# Reading a nanobody interface, one mutant at a time

The target is a winged helix-turn-helix domain-containing protein from Candidatus Firestonebacteria, or possibly one domain of it: MIQEFLSSPGKIWTYLREHGESSVYKMKKDLSMTDSMLYIGIGWLAKEGKLDIRRDDGSLKVRLIQ

The starting binder is a nanobody of 126 residues: DVQLVESGGGLVQAGGSLRLSCAASGFTFSNYIMYWGRQAPGKGREWVSGISRSGGDTAYASSVKGRFTISRDNAKNTLYLQMNNLKPEDTALYYCVKLDLREDPETGRVFFIFYWGQGTQVTVSS

This is the structural model for those sequences.
């Protein structure tokens, strides 16, 4: 219930705009999100065509598509 | 074969409530993030709500926060959307959506694959 207020595709979008391509691990820590909340938001933005996602050395990397 | 069958839509007056259901089959339901999406007449599809595998984390579009509640029953392979205080702008075809991640082992690129059900119509009259 309270969690939906704190999890926002907008927070993820803003983070990536400010930090560039980032690992899911770094984003999780910096945004203080659970894995689940981060993936829900990433899926939301990816459906909108806004993200490029790749696995690099065992971690997921996420960046905004210009 | 992935099957997502939505139900529970109908005609309701503004201020009313509906509960949508989505029966899932053809995959291990508890392993997947699920969403509700919708498409209003003359508009593109939009996300309404998302829910984690366990149901412990949820997310909502700002237009439905405080009025809609997403939930799931993993034992029954069923996704739910409780819609309260419905408004005419909530009129739409509502879809159950499954997210699957696919990785290209050669490039490492990850693709998000979305499976959509057939939808259930919700019509809110003033």
């Amino acid at each position: 219930m309270i969690q939906e207020f704190l999890s926002s595709p907008g927070k993820i979008w803003t983070y990536l705009r400010e930090h560039g391509e980032s690992s899911v691990y770094k984003m999780k820590k910096d945004l203080s999100m659970t894995d689940s909340m981060l993936y829900i938001g990433i899926g939301w933005l990816a459906k909108e065509g806004k993200l490029d996602i790749r696995r690099d050395d065992g971690s997921l990397k996420v960046r905004l598509i210009q | 074969d992935v099957q997502l069958v939505e139900s529970g839509g109908g005609l309701v007056q503004a201020g009313g409530s509906l509960r949508l259901s989505c029966a899932a089959s053809g995959f291990t339901f508890s392993n997947y993030i699920m969403y509700w999406g919708r498409q209003a007449p003359g508009k593109g599809r939009e996300w309404v709500s998302g829910i984690s595998r366990s149901g412990g984390d949820t997310a909502y579009a700002s237009s439905v926060k405080g009025r809609f509640t997403i939930s799931r029953d993993n034992a029954k392979n069923t996704l739910y959307l409780q819609m309260n205080n419905l408004k005419p702008e909530d009129t739409a075809l509502y879809y159950c959506v499954k997210l699957d991640l696919r990785e290209d082992p050669e490039t490492g690129r990850v693709f998000f694959i979305f499976y959509w059900g057939q939808g259930t119509q919700v019509t809110v009259s003033s």

The site centres on a helical stretch of the target that includes S36, M37, Y39, I40, G43, W44 and K47. Nearby are loop residue T34 and strand residues I53, R54, R55 and L60. The binder's CDR1, CDR2 and framework meet the helix, while CDR3 reaches both helix and strands. Numbering is sequential along each chain and follows no antibody scheme.

Every structure and outcome here is a computational prediction, and none comes from an assay. Mutations are always in the binder, and each mutant is compared with the baseline, the best design up to that point.

## F114Y

Q: F114, in CDR3, rests against target G43 and K47. True or false: F114Y costs the binder some predicted binding?

A: False; predicted binding is retained, and the baseline stays. Tyrosine keeps the packing and adds hydrogen bonding to the backbone of both residues. The new bonding may only repay the cost of taking a hydroxyl out of water.

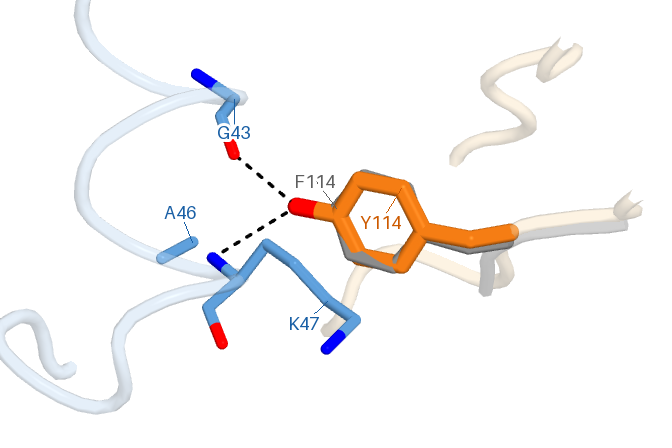
F114Y beside target G43, A46 and K47, with the old side chain gray, the new one orange and target residues blue. Throughout, dashed lines are the polar contacts of just the one model drawn; the text counts only contacts that most of the models share.

## I33V

Q: I33, in CDR1, lies against target Y39 and I40. With I33V, would predicted binding suffer?

A: Yes, it would, and the baseline stays. The model cannot place this mutant with confidence. Valine is one carbon shorter and may fail to fill the space against these hydrophobic side chains.

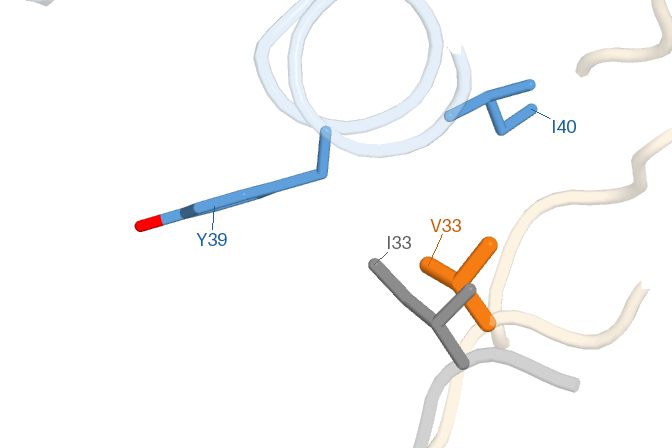
I33V with target Y39 and I40.

## F114P

Q: F114P removes the ring that meets target G43 and K47. Does it do anything to predicted binding?

A: Not really, so the baseline stays. Proline still touches K47, and binder L99 now contacts G43, which may make up for the missing ring.

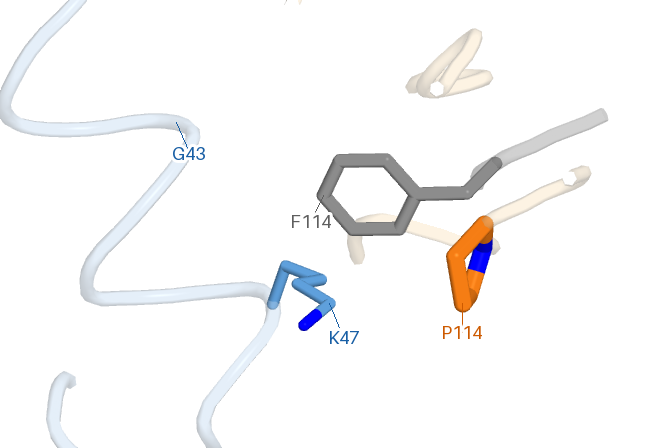
F114P with target G43 and K47.

## V110F and F114Y

Q: V110, in CDR3, touches target I53 and R54 and pairs its backbone with I53; F114 meets G43 and K47. Should V110F with F114Y be expected to bind worse than the baseline?

A: No, it should bind better, and it becomes the baseline. F110 keeps the backbone pairing and extends to target R55 and L60, while Y114 again bonds to the helix backbone. Since F114Y alone is neutral, fuller coverage of the strands by F110 is the likelier cause, though the mutations may cooperate.

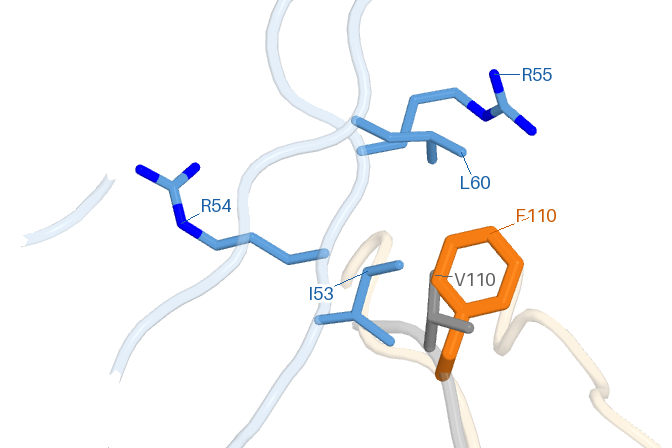
V110F with target I53, R54, R55 and L60.

## S52L

Q: S52, in CDR2, only grazes target S36 and I40. Is S52L predicted to make a better binder?

A: No, a far poorer one, and it is dropped. No reliable binding arrangement emerges. Light contact need not mean spare room, and leucine probably crowds the helix.

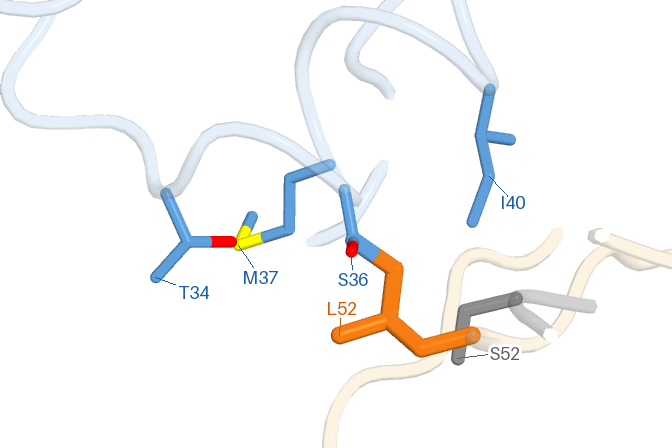
S52L with target T34, S36, M37 and I40.

## R53Q

Q: Binder R53, in CDR2, has no lasting contact with the target. True or false: R53Q loses some predicted binding?

A: False; it gains, and becomes the baseline. Q53 brushes target S36, and binder L101 now meets target Y39. Shedding a long, charged side chain may let the loops settle, but these small contact changes do not establish the cause.

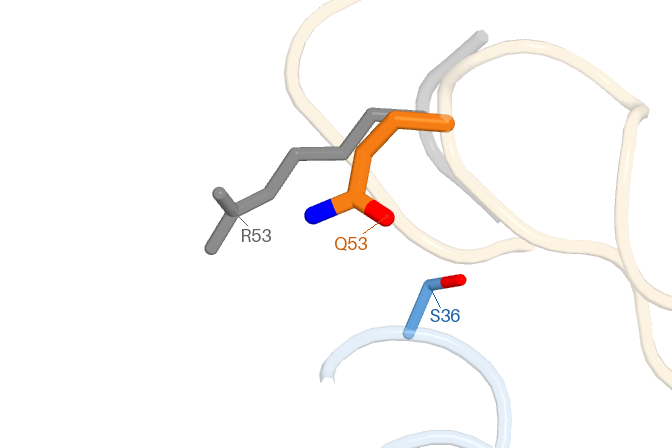
R53Q with target S36.

## D57S, F110V and Y114D

Q: D57, in CDR2, hydrogen-bonds to target T34 and S36 and touches M37. F110 covers the target's strands, and Y114 bonds to its helix. With D57S, F110V and Y114D, would predicted binding suffer?

A: Yes, severely, and the baseline stays. The model finds no dependable fit. Separate parts of the interface change together, so no single mutation can be blamed.

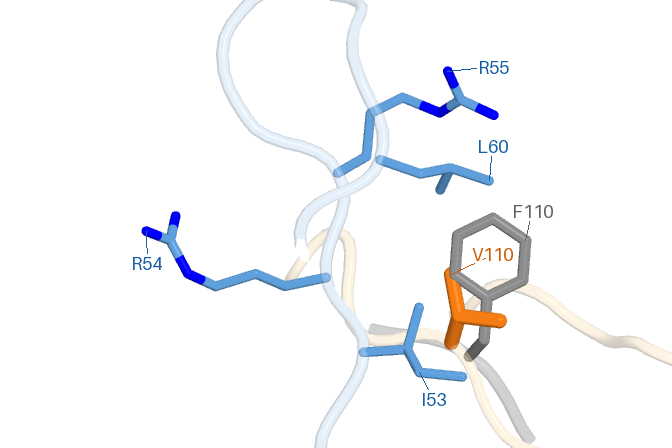
F110V with target I53, R54, R55 and L60.

## S52G

Q: S52G removes the serine side chain that skims target S36 and I40. Does it do anything to predicted binding?

A: Yes, it strengthens it, and this mutant becomes the baseline. Glycine makes the same faint contacts. Taken with S52L, this suggests a cramped spot where less bulk helps, although glycine's backbone freedom could also contribute.

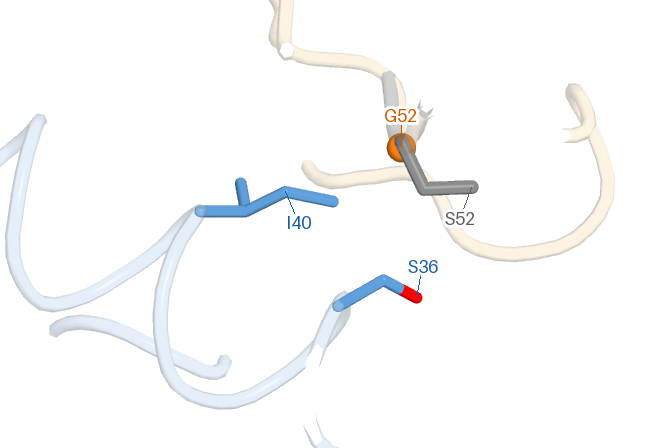
S52G with target S36 and I40.

## E106V

Q: E106, in CDR3, makes no steady contact with the target. Should E106V be expected to bind worse than the baseline?

A: No, about the same, and the baseline stays. Valine also stays clear of the target, which probably explains why losing the charge matters so little.

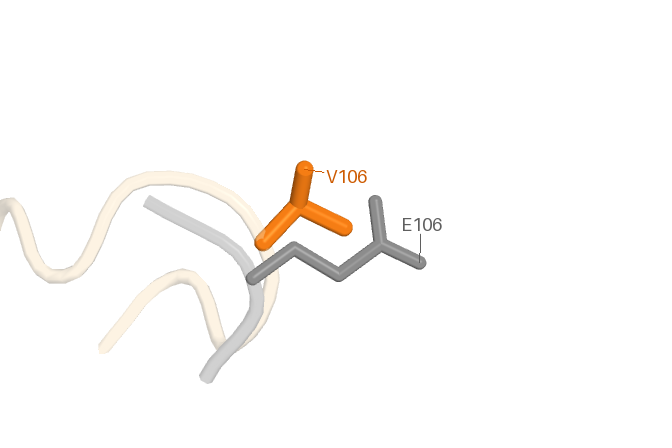
E106V, with no target residue close enough to be drawn.

## T58Y

Q: T58, in CDR2, lightly touches target M37 and I40. Is T58Y predicted to make a better binder?

A: No, the two are on par, and threonine stays. Tyrosine touches the same residues just as lightly, so its ring probably points away from the interface.

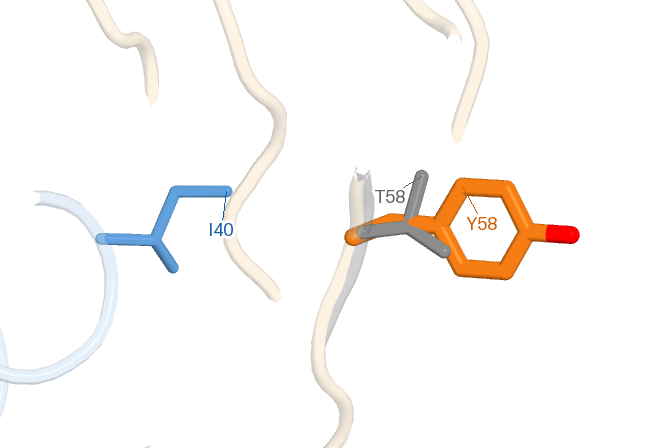
T58Y with target I40.

## G50M

Q: G50, in CDR2, just reaches target I40 and W44. True or false: G50M costs predicted binding?

A: True, a great deal is lost, and glycine stays. The modelled complex is too uncertain to read. The target's bulky side chains probably need the space that glycine leaves open.

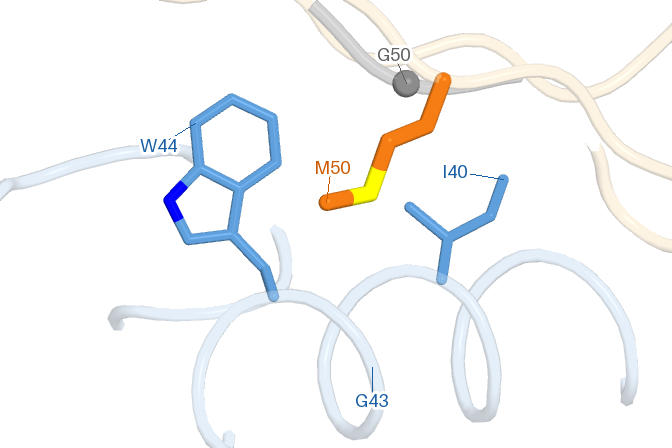
G50M with target I40, G43 and W44.

## I33W, F112L and Y114Q

Q: I33 meets target Y39 and I40; F112, in CDR3, nestles among target I42, G43, A46 and I53; Y114 bonds to G43 and K47. With I33W, F112L and Y114Q, would predicted binding suffer?

A: Yes, heavily, and the baseline stays. No trustworthy placement is found. Tryptophan may overfill one spot while leucine underfills another, but the effects cannot be separated.

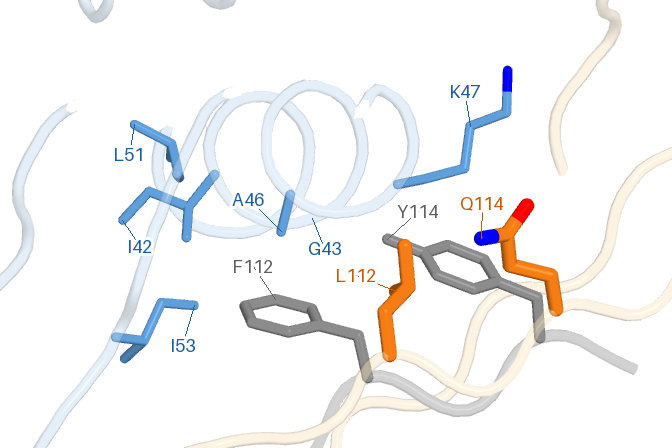
F112L and Y114Q with target I42, G43, A46, K47, L51 and I53.

## I51W, F110D and Y114G

Q: I51, in CDR2, grazes target I40; F110 lies on target I53, R54 and L60; Y114 holds the helix backbone. Do I51W, F110D and Y114G together do anything to predicted binding?

A: Yes, they weaken it greatly and are dropped. The model cannot settle on a complex. A charge against hydrophobic I53 and L60 is a plausible problem, but the added bulk at 51 or the missing ring at 114 could also matter.

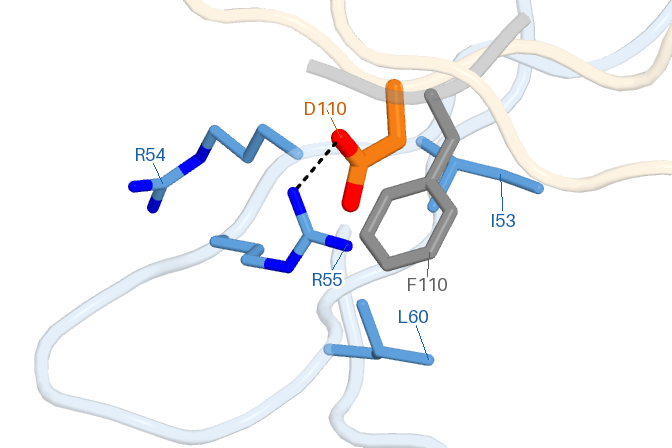
F110D with target I53, R54, R55 and L60.

## D57H

Q: D57 hydrogen-bonds to target T34 and S36 and rests on M37. Should D57H be expected to bind worse than the baseline?

A: Yes, far worse, so aspartate stays. Histidine touches the same residues without the hydrogen bonds. Binder Q53 gains a bond to S36, while Y114 loses its packing on target G43. A compact carboxylate probably suits these hydroxyl-bearing residues better than a ring does.

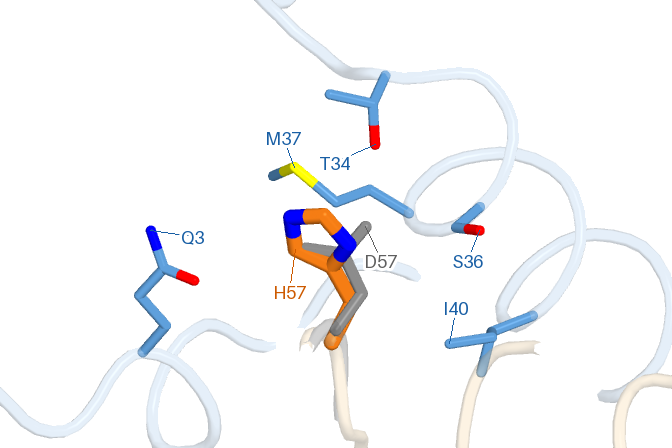
D57H with target Q3, T34, S36, M37 and I40.

## Y35F

Q: Y35, in CDR1, bonds to the backbone of target I40 and W44, and lies against them and G43. Is Y35F predicted to make a better binder?

A: No, a poorer one, and tyrosine stays. The ring still meets I40 and W44, but the hydrogen bonds vanish, as does packing on G43 and binder L101's contact with target Y39. The hydroxyl seems to help seat the helix.

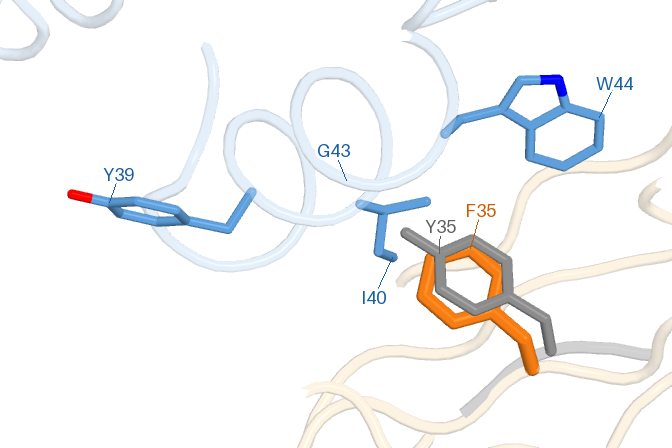
Y35F with target Y39, I40, G43 and W44.

## L101F, E103D and F111Y

Q: In CDR3, L101 touches target Y39, E103 lies against target R55 in a salt bridge, and F111 has no steady contact. True or false: L101F, E103D and F111Y together cost predicted binding?

A: False; binding is predicted to improve, and this becomes the baseline. D103 keeps the salt bridge, neither F101 nor Y111 steadily touches the target, and F112 picks up Y39. Yet F110 loses its backbone bond to target I53 and its contact with R54, and Y35 leaves G43. The contacts do not explain the gain, and no single mutation earns the credit.

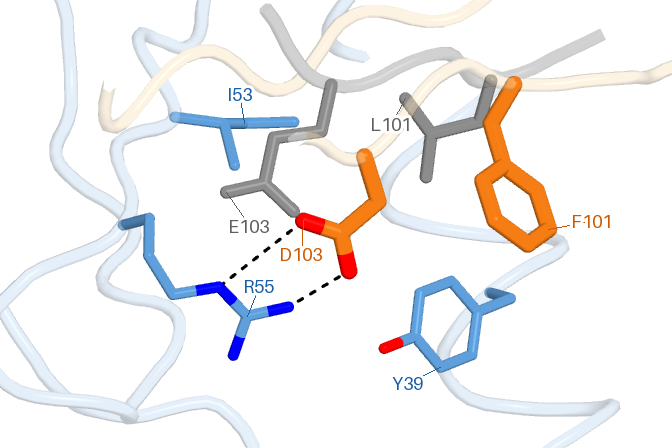
E103D and L101F with target Y39, I53 and R55.

## F110V and Y114H

Q: F110 now rests on target I53 and L60, while Y114 bonds to G43 and K47. With F110V and Y114H, would predicted binding suffer?

A: Yes, greatly, and the baseline stays. Valine keeps both contacts and restores the backbone bond to I53; histidine bonds only to G43. Binder R109 regains a salt bridge with target D52, but Y35 and W47 lose their bonds to target W44. Thinner coverage of the strands and a shifted helix may both contribute.

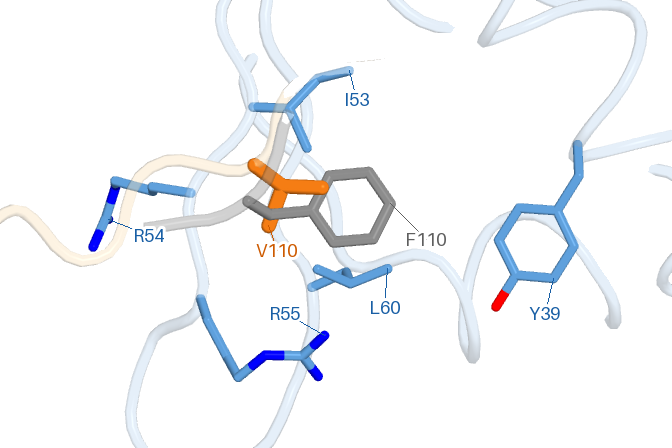
F110V with target Y39, I53, R54, R55 and L60.

## F112W

Q: F112 sits among target Y39, I42, G43, A46 and I53. Does F112W do anything to predicted binding?

A: Yes, it weakens it sharply, and phenylalanine stays. Tryptophan loses A46 but keeps the other neighbours, while binder Y35 and W116 regain target G43 and K47, respectively. The larger ring probably fits this hydrophobic pocket less well.

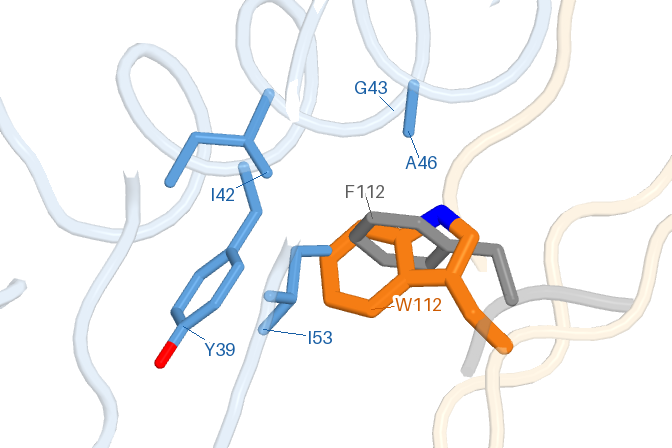
F112W with target Y39, I42, G43, A46 and I53.

## F112L and Y114F

Q: F112 fills that pocket, and Y114 bonds to target G43 and K47. Should F112L with Y114F be expected to bind worse than the baseline?

A: Yes, far worse, and the baseline stays. Leucine misses target Y39 and G43, F114 lacks the hydrogen bonds, and binder G108 loses its backbone bond to target R55. Some packing appears elsewhere, including F101 on Y39. An underfilled pocket is the likelier cause, since phenylalanine and tyrosine are on par at 114 in the starting design, but F112L is never tested alone.

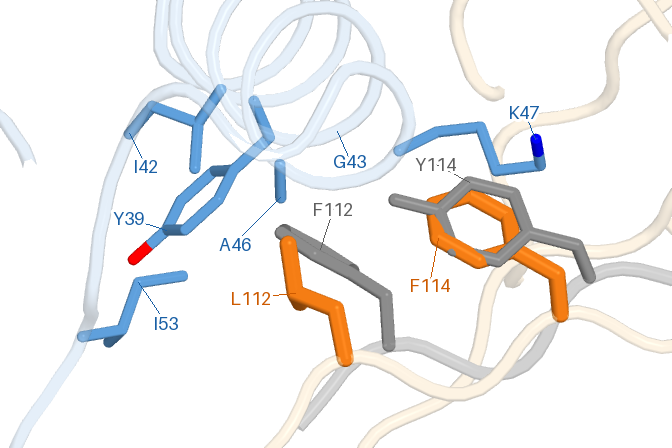
F112L and Y114F with target Y39, I42, G43, A46, K47 and I53.

## The best design

The best design carries S52G, R53Q, L101F, E103D, V110F, F111Y and F114Y. It is predicted to bind far better than the start, with a confidently modelled interface.

Its sequence is: DVQLVESGGGLVQAGGSLRLSCAASGFTFSNYIMYWGRQAPGKGREWVSGIGQSGGDTAYASSVKGRFTISRDNAKNTLYLQMNNLKPEDTALYYCVKLDFRDDPETGRFYFIYYWGQGTQVTVSS

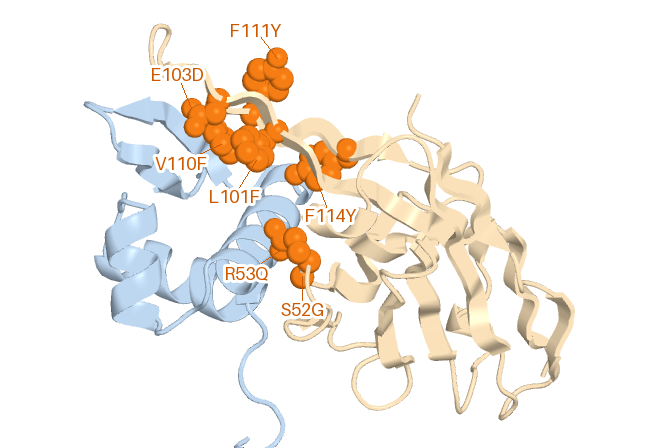
The whole final complex, with the target pale blue, the binder pale orange and side chains that differ from the start as orange spheres.

## What this target wants from a binder

Along the target's helix, the predictions favor isoleucine at binder position 33, a hydrogen-bonding tyrosine at 35 and aspartate at 57, facing target T34 and S36. They favor glycine at 50 and 52, apparently to leave room, and glutamine over arginine at 53. Framework W47, never mutated, rests on target W44, K47 and E48.

In CDR3, they favor phenylalanine at 112, between helix and strand, and probably at 110, over target I53 and L60. An acidic residue at 103 and the backbone of G108 engage target R55. Positions 58 and 106 tolerate the changes tried. So does 114 in the starting design, though every later mutant that replaces its tyrosine, always alongside other mutations, fares far worse.

The predictions argue against adding bulk at 50 or 52, shortening I33, removing the hydroxyl of Y35, putting histidine at 57 or resizing F112.